Researcher: The target is an antitoxin Xre/MbcA/ParS-like toxin-binding domain-containing protein from Pseudomonadota, possibly just one domain of it.

Target sequence: MADREIDSRVLEVQALAECVFENLLIALDWLAKPNTALGDATPLSCCATATGAQQVRRILLAIEFGGVA

Starting antibody Fv, numbered sequentially along each chain: VH: QVQLQQWGAGLLKPSETLSLTCGVYGESFLLSIFSWVRQPPGKRLEWIGEISSTGRTNYHPSLKSRVTISLDMSKNQFSLNLTSVTAADTAVYFCARLSFDRDPGMDPWGQGTLVTVSS VL: DIQMTQSPSFVSASVGDRVTITCRASQGVSNFLAWYQQKPGKAPKLVIYAADKLGSGVPSRFSGSGSGTEFTLTISSLQPEDFATYYCQHLSKGSSFGQGTKLEIK

The predicted pose of the binder on its target:
């Protein structure tokens, strides 16, 4: 069984991604794919640590509020 | 290694509420979208709706007013309620899971439950 | 709503034949497209996901292609166990299924 803290971080990041993308499938797809802003790590893998999850959260908020910036 | 098993009453009278539950067994519940799909006898598969592991839902527009899909994370279960049934709701009902962390694609499916609405 | 239209509705073929089934979406669905095989009385079984990727345990004679609005499922050399009904499904903004293609023995 995965660490309960990791599970909680994944759920929180997933919920934020669902909100940002307004699409359940697109959110999951984004979390599972390598991301250049994360050094080609997947957002999902970054949730193994609190710092990694926070970095993913910052990217999602930048998409939501900074969109074209 | 993820398995879905479903249960609920299969014989209903018009105006009753269809209630089905799907249990998710094996690996993680995370990064999943859980779906209900039905198939009227001899007809195509019809998507009813979905719920993500975070509890967010989407429903087919034609069923939205009558459908509730719910998630119980503590029991690793999700459910379907369809109110005010008619004979048109007679179908085999399936639950299914979509996940990107272990088993990509919509796989596995539950075994199916025939629900018959009497005339 | 995104509508999925499959063609043909029926295929009559012999073991060893090459079979192609087409699915058209009314709006673009990117690569969020899956193909399923269903035998009578059974739940559907995933064949292709993400338009062109094989499901777990699916024989390599199955292949998928396409993106956007036009998709194909191909069985390169039909086997006795492949006679079934095949459905496409989009997974972009909700979901819907094509009407199915029944593949029958000649």
């Amino acid at each position: 069984m995965a660490d309960r803290e990791i599970d909680s971080r994944v759920l929180e990041v997933q919920a934020l991604a669902e909100c940002v993308f307004e699409n359940l499938l697109i959110a999951l797809d984004w979390l599972a794919k390598p991301n250049t802003a994360l050094g080609d790590a997947t957002p999902l893998s970054c949730c193994a640590t609190a710092t990694g999850a926070q970095q993913v959260r910052r990217i999602l908020l930048a998409i939501e509020f900074g969109g074209v910036a | 290694q993820v398995q879905l098993q479903q249960w609920g009453a299969g014989l209903l009278k018009p105006s009753e509420t269809l209630s089905l539950t799907c249990g998710v067994y094996g690996e993680s519940f995370l990064l999943s979208i859980f779906s209900w799909v039905r198939q009227p006898p001899g007809k195509r598969l019809e998507w009813i709706g979905e719920i993500s592991s975070t509890g967010r839902t989407n429903y087919h527009p034609s069923l939205k007013s009558r459908v509730t899909i719910s998630l119980d994370m503590s029991k690793n279960q999700f459910s379907l309620n369809l109110t005010s049934v008619t004979a048109a709701d007679t179908a085999v009902y399936f639950c299914a899971r979509l996940s990107f962390d272990r088993d990509p694609g919509m796989d596995p499916w539950g075994q199916g439950t025939l629900v018959t609405v009497s005339s | 709503d995104i509508q999925m239209t499959q063609s043909p509705s029926f295929v009559s073929a012999s073991v060893g034949d090459r079979v192609t089934i087409t699915c058209r979406a009314s709006q673009g669905v990117s690569n969020f497209l899956a193909w399923y095989q269903q035998k009578p009385g059974k739940a559907p079984k995933l064949v292709i996901y993400a338009a062109d990727k094989l499901g777990s345990g699916v024989p390599s004679r199955f292949s998928g292609s396409g993106s956007g609005t036009e998709f194909t499922l191909t069985i390169s050399s039909l086997q006795p166990e492949d006679f079934a009904t095949y459905y496409c499904q989009h997974l972009s903004k909700g979901s819907s299924f094509g009407q199915g293609t029944k593949l029958e023995i000649k």

Modeller: All the structures and binding effects we discuss are computed predictions, not measurements.

Researcher: Is the prediction a gain, a loss or no change from VH Ile33Val?

Modeller: Essentially no change. In CDR-H1, valine rests against the target's helical Leu24 and Leu28 just as isoleucine does, although VH Phe100 loses touch with target Leu25. A slightly smaller hydrocarbon seems adequate for these leucines. The starting sequence remains the best design so far.

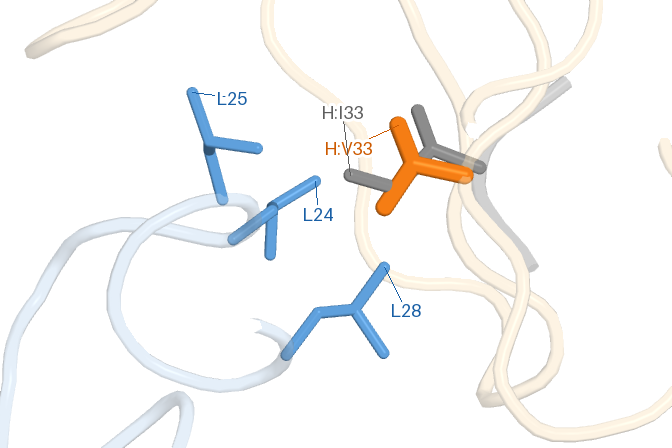
VH Ile33Val beside target Leu24, Leu25 and Leu28, with the old side chain gray, the new one orange and target residues blue. Dashes in these pictures mark polar contacts in a single prediction; the text counts only contacts that most of the models share.

Researcher: If the binder carries VH Ser52Met and VH Asp101Tyr, does predicted binding get stronger?

Modeller: No, it weakens sharply, with no reliable pose. VH Ser52, in CDR-H2, hydrogen-bonds to target Glu18 and lies against target Leu24, while VH Asp101 has no steady partner. Methionine cannot supply that hydrogen bond, but either replacement could be responsible.

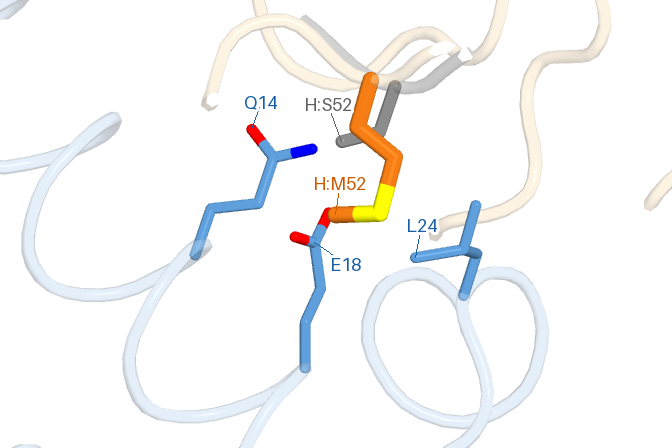
VH Ser52Met laid onto the earlier design's pose, with target Gln14, Glu18 and Leu24.

Researcher: Tell me plainly whether VH Ser52Phe helps or harms predicted binding.

Modeller: It harms it badly, and the complex becomes uncertain. Phenylalanine removes the hydroxyl that bonds to target Glu18 and probably crowds the space beside target Leu24.

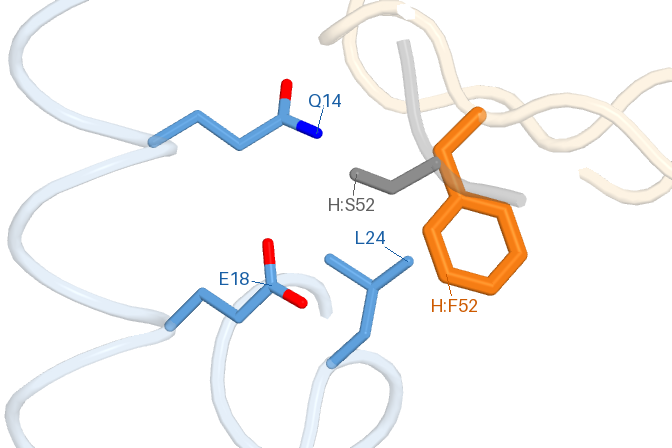
VH Ser52Phe with target Gln14, Glu18 and Leu24.

Researcher: What happens to modelled binding with VH Ile33Glu and VH Arg56His?

Modeller: It gets much weaker, with no dependable placement. Glutamate would put a charge against target Leu24 and Leu28, and histidine lacks the reach of VH Arg56, which lies along target Glu18 and Leu24. Both are plausible costs.

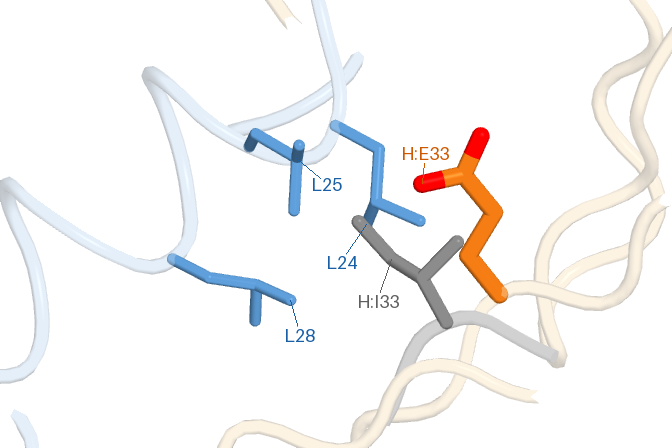
VH Ile33Glu with target Leu24, Leu25 and Leu28.

Researcher: Is predicted binding better after VH Leu98Phe and VH Asp101Arg, or not?

Modeller: Not better; it's worse. In CDR-H3, VH Leu98 grazes target Leu25, whereas phenylalanine grazes target Leu28, and arginine finds no steady partner either. VH Ile33 picks up target Leu25, but VH Phe100 and VL Phe32 both leave target Asp29. I can't separate the two replacements' effects.

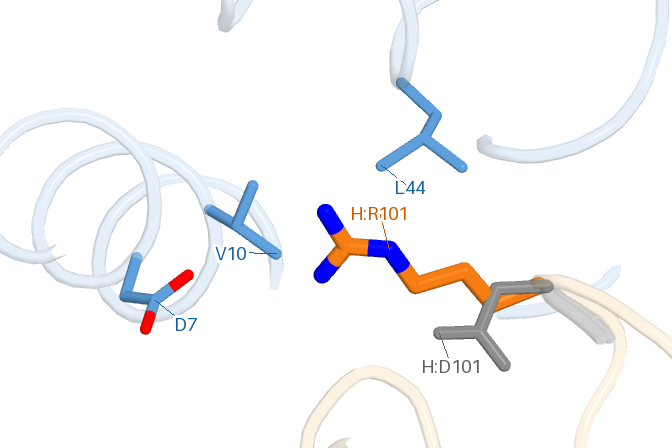
VH Asp101Arg with target Asp7, Val10 and Leu44.

Researcher: Would you keep the VH Leu98Val variant or drop it?

Modeller: Either way; predicted binding hardly shifts, so Leu98 stays. Valine also just brushes target Leu25. VH Ile33 and Pro104 gain that leucine as VH Phe100 loses it, and VH Asp103 approaches the like-charged target Asp29. VH Phe100 and VL Phe32 again leave that aspartate, so those losses alone probably don't explain the previous step.

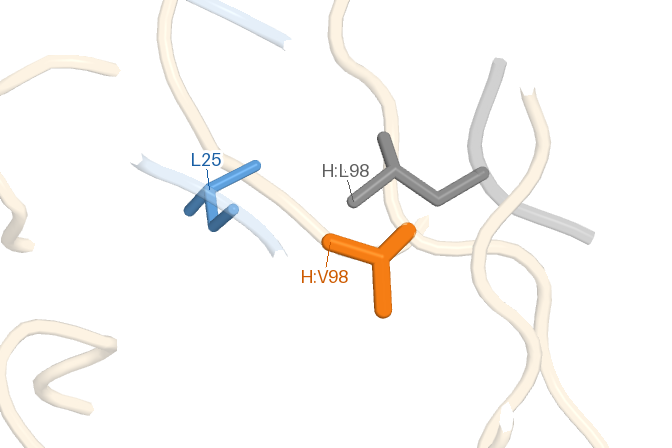
VH Leu98Val with target Leu25.

Researcher: Predicted gain, loss or no change from VH Ile33Asn with VH Ser53Gly?

Modeller: A large loss, without a trustworthy pose. Asparagine offers a polar amide to target Leu24 and Leu28, and glycine removes the side chain where VH Ser53 hydrogen-bonds to target Gln14. Either could undermine the fit.

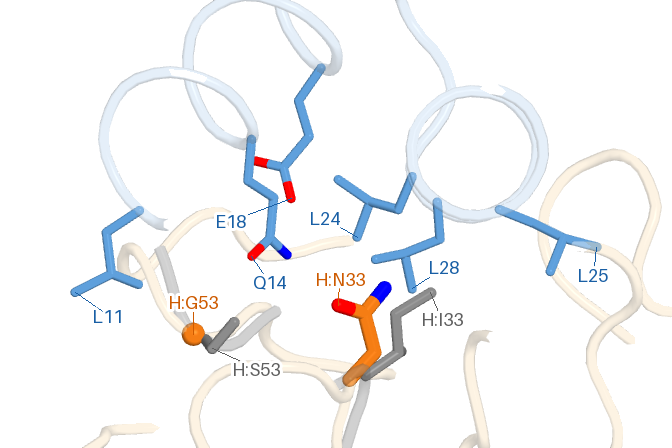
VH Ile33Asn and Ser53Gly laid onto the earlier design's pose, with target Leu11, Gln14, Glu18, Leu24, Leu25 and Leu28.

Researcher: With VH Thr54His and VL Lys93Leu, is binding expected to strengthen?

Modeller: No, it should weaken greatly, and no clear pose emerges. VH Thr54 nestles against Gln14, Ala15 and Glu18 on a target helix, hydrogen-bonding to the glutamate. VL Lys93 only skims the target's loop residue Asn23. I suspect the histidine, though this step can't isolate it.

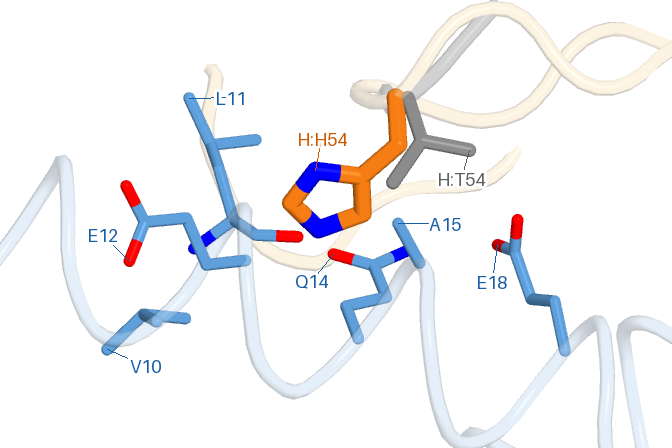
VH Thr54His laid onto the earlier design's pose, with target Val10, Leu11, Glu12, Gln14, Ala15 and Glu18.

Researcher: Do VH Ser32Ala and VH Ser52Thr help or harm in the prediction?

Modeller: They do severe harm, leaving the pose unresolved. VH Ser32 has only glancing contact with target Gln14 and Leu28. Threonine preserves the hydroxyl that VH Ser52 offers target Glu18, so perhaps its extra methyl doesn't fit, but the alanine may also matter.

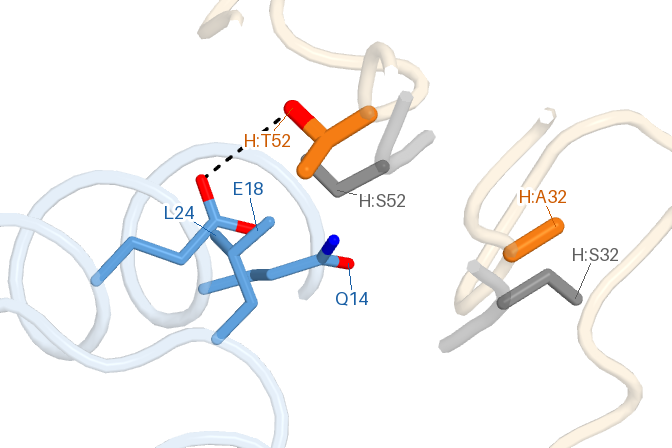
VH Ser52Thr and Ser32Ala with target Gln14, Glu18 and Leu24.

Researcher: What happens to predicted binding if we go with VH Thr54Lys?

Modeller: It falls steeply, with no credible pose. Lysine could in principle pair with target Glu18, but its long chain is probably a poor substitute for a compact threonine hydrogen-bonding close against the helix.

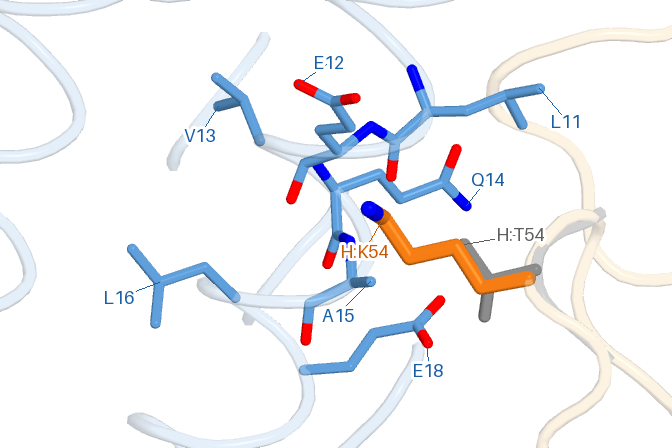
VH Thr54Lys laid onto the earlier design's pose, with target Leu11, Glu12, Val13, Gln14, Ala15, Leu16 and Glu18.

Researcher: Is modelled binding better after VH Ile33Tyr and VL Phe32Tyr?

Modeller: No, far worse, and the placement is unreliable. VL Phe32, in CDR-L1, covers target Leu25, Ile26 and Asp29, and tyrosine adds a hydroxyl to it. VH Ile33Tyr adds much more bulk against target Leu24 and Leu28. Crowding there is plausible but not isolated.

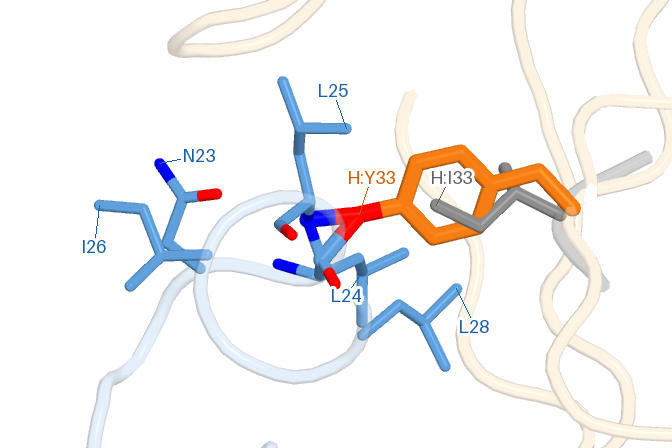
VH Ile33Tyr with target Asn23, Leu24, Leu25, Ile26 and Leu28.

Researcher: Keep or drop VH Ser52Lys?

Modeller: Drop it; predicted binding suffers heavily and no pose is convincing. Even a charge complementary to target Glu18 doesn't make up for the serine. Every variant here is larger than serine, which suggests a tight space between target Glu18 and Leu24.

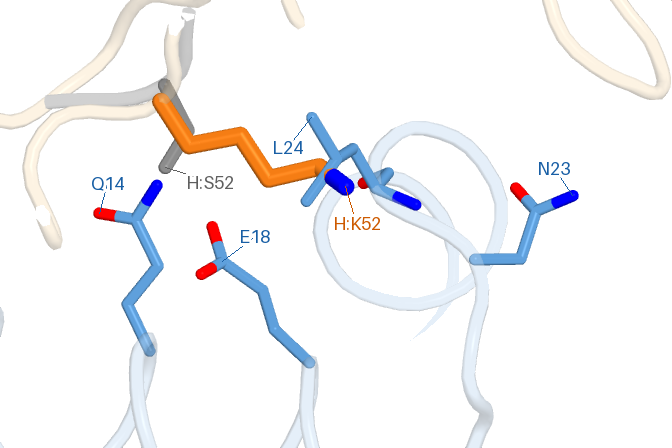
VH Ser52Lys laid onto the earlier design's pose, with target Gln14, Glu18, Asn23 and Leu24.

Researcher: Computed gain, loss or no change from VH Thr54His alone?

Modeller: A large loss, again without a settled pose, so histidine is damaging even without VL Lys93Leu. Like lysine, it may be too big for threonine's spot against target Gln14, Ala15 and Glu18.

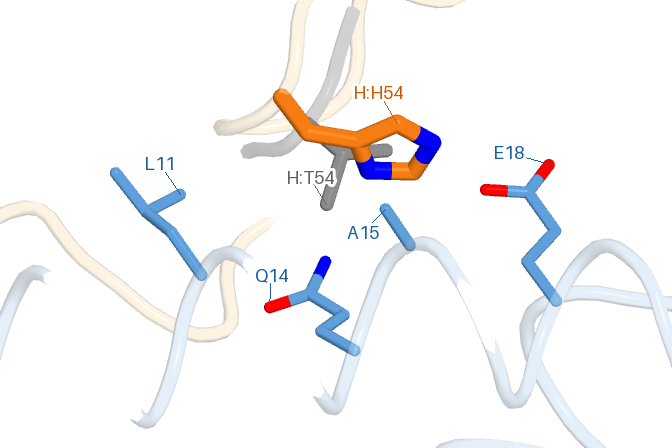
VH Thr54His with target Leu11, Gln14, Ala15 and Glu18.

Researcher: If the binder carries VH Ser32Ile and VH Ser53Asn, does predicted binding get stronger?

Modeller: Yes, it does, and this becomes the best design so far. Asparagine maintains the hydrogen bond to target Gln14. Isoleucine brushes target Leu28 as serine does, but no longer target Gln14, and VL Phe32 loses target Ile26. These contacts don't explain the gain or show which replacement provides it.

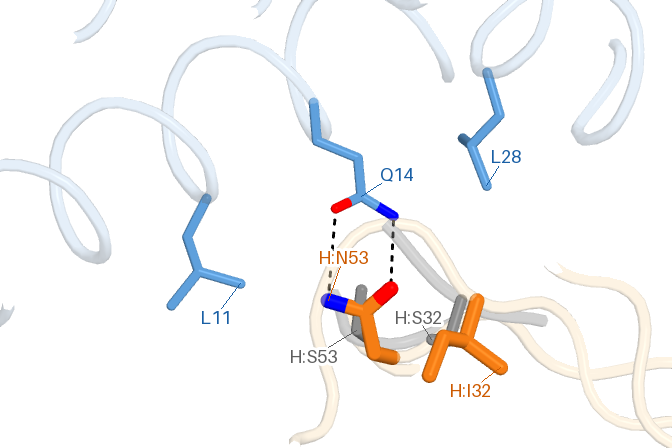
VH Ser53Asn and Ser32Ile with target Leu11, Gln14 and Leu28.

Researcher: On that background, do VH Leu30Ile and VH Phe100Trp help or harm predicted binding?

Modeller: They help, and both join the best design so far. Yet VH residue 30 goes from lying against target Asp7 and Leu11 to skimming Asp7. Tryptophan retains only target Leu28 from phenylalanine's Leu25, Leu28 and Asp29. VH Thr54 does gain target Leu11, but the reason for the improvement is unclear.

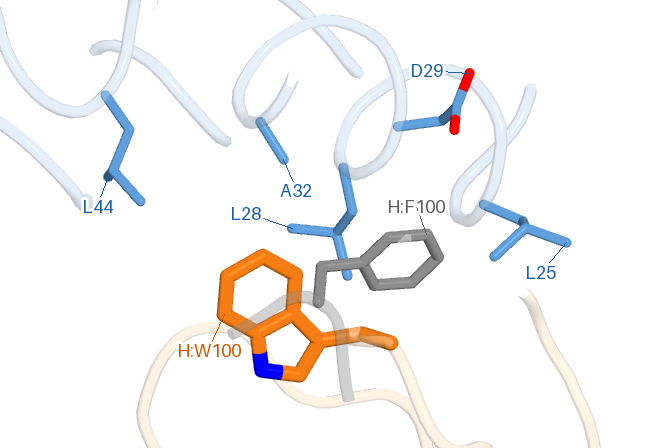
VH Phe100Trp with target Leu25, Leu28, Asp29, Ala32 and Leu44.

Researcher: What happens to expected binding with VL Phe32Lys and VL Leu91Met?

Modeller: It gets weaker, so neither is carried forward. Lysine forms a salt bridge with target Asp29 but gives up phenylalanine's contact with target Leu25. Methionine, like the leucine in CDR-L3, only grazes target Leu25. The charge pair may not repay the lost hydrophobic cover, though methionine could contribute.

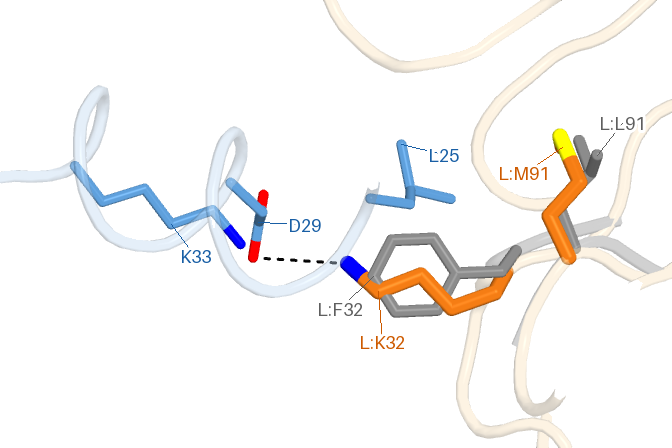
VL Phe32Lys and Leu91Met with target Leu25, Asp29 and Lys33.

Researcher: Is predicted binding better after VH Leu31Asn and VH Pro104Lys, or not?

Modeller: It's much worse, with no reliable complex. VH Leu31 sits among target Val10, Leu28 and Leu44, and VH Pro104 rests on target Leu25. Both replacements bring polar groups to greasy surfaces, and losing proline may also loosen CDR-H3.

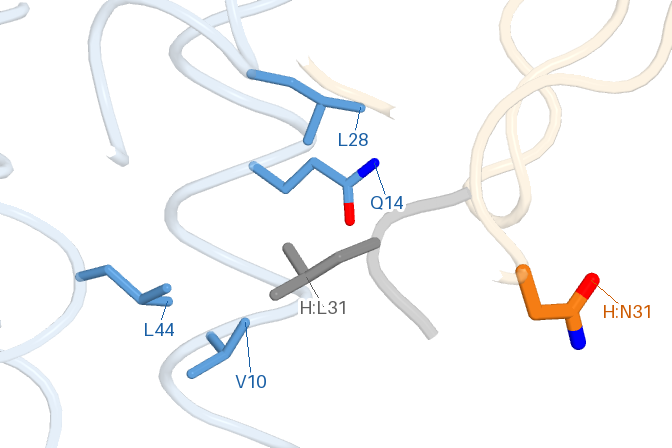
VH Leu31Asn laid onto the earlier design's pose, with target Val10, Gln14, Leu28 and Leu44.

Researcher: Would you keep the VH Asp107His variant or drop it?

Modeller: Keep it; predicted binding improves. Neither side chain makes steady contact with the target, but VH Ile30 gains target Val10, VH Leu31 gains target Gln14, and VH Trp100 now hydrogen-bonds to target Asp29. The effect is presumably indirect, perhaps through CDR-H3's shape or the removal of a negative charge.

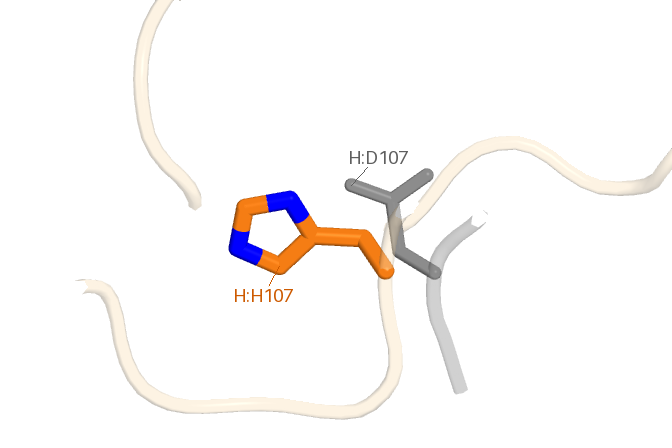
VH Asp107His, with no target residue close enough to be drawn.

Researcher: Which design is best overall?

Modeller: That one, carrying VH Leu30Ile, Ser32Ile, Ser53Asn, Phe100Trp and Asp107His, with VL unchanged. It is predicted to bind far better than the start, and its modelled interface is confident.

Its sequence is: VH: QVQLQQWGAGLLKPSETLSLTCGVYGESFILIIFSWVRQPPGKRLEWIGEISNTGRTNYHPSLKSRVTISLDMSKNQFSLNLTSVTAADTAVYFCARLSWDRDPGMHPWGQGTLVTVSS VL: DIQMTQSPSFVSASVGDRVTITCRASQGVSNFLAWYQQKPGKAPKLVIYAADKLGSGVPSRFSGSGSGTEFTLTISSLQPEDFATYYCQHLSKGSSFGQGTKLEIK

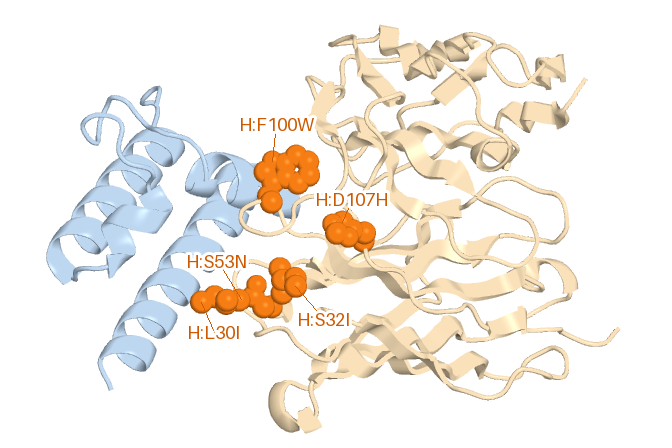
The whole final complex, with the target pale blue, the binder pale orange and side chains that differ from the start as orange spheres.

Researcher: So what does this target want from a binder?

Modeller: The predictions favor hydrophobic cover for its helical leucines. VH Leu31 meets target Val10, Leu28 and Leu44, and a modest aliphatic residue at VH 33, isoleucine or valine, meets target Leu24 and Leu28. The aromatic VH Trp100 and VL Phe32 lie over target Leu25 and Asp29, with tryptophan also hydrogen-bonding to the aspartate.

They also favor compact hydrogen-bonding side chains in CDR-H2: VH Ser52 and Thr54 for target Glu18, and asparagine or serine at VH 53 for target Gln14. Avoid enlarging VH 52 or 54, even to offer an opposite charge. Polar replacements at VH 31, 33 and 104 or VL 32, and a ring at VH 33, also look risky, though that evidence comes only from paired replacements. Finally, histidine is favored over aspartate at VH 107, so positions outside the contact surface deserve attention too.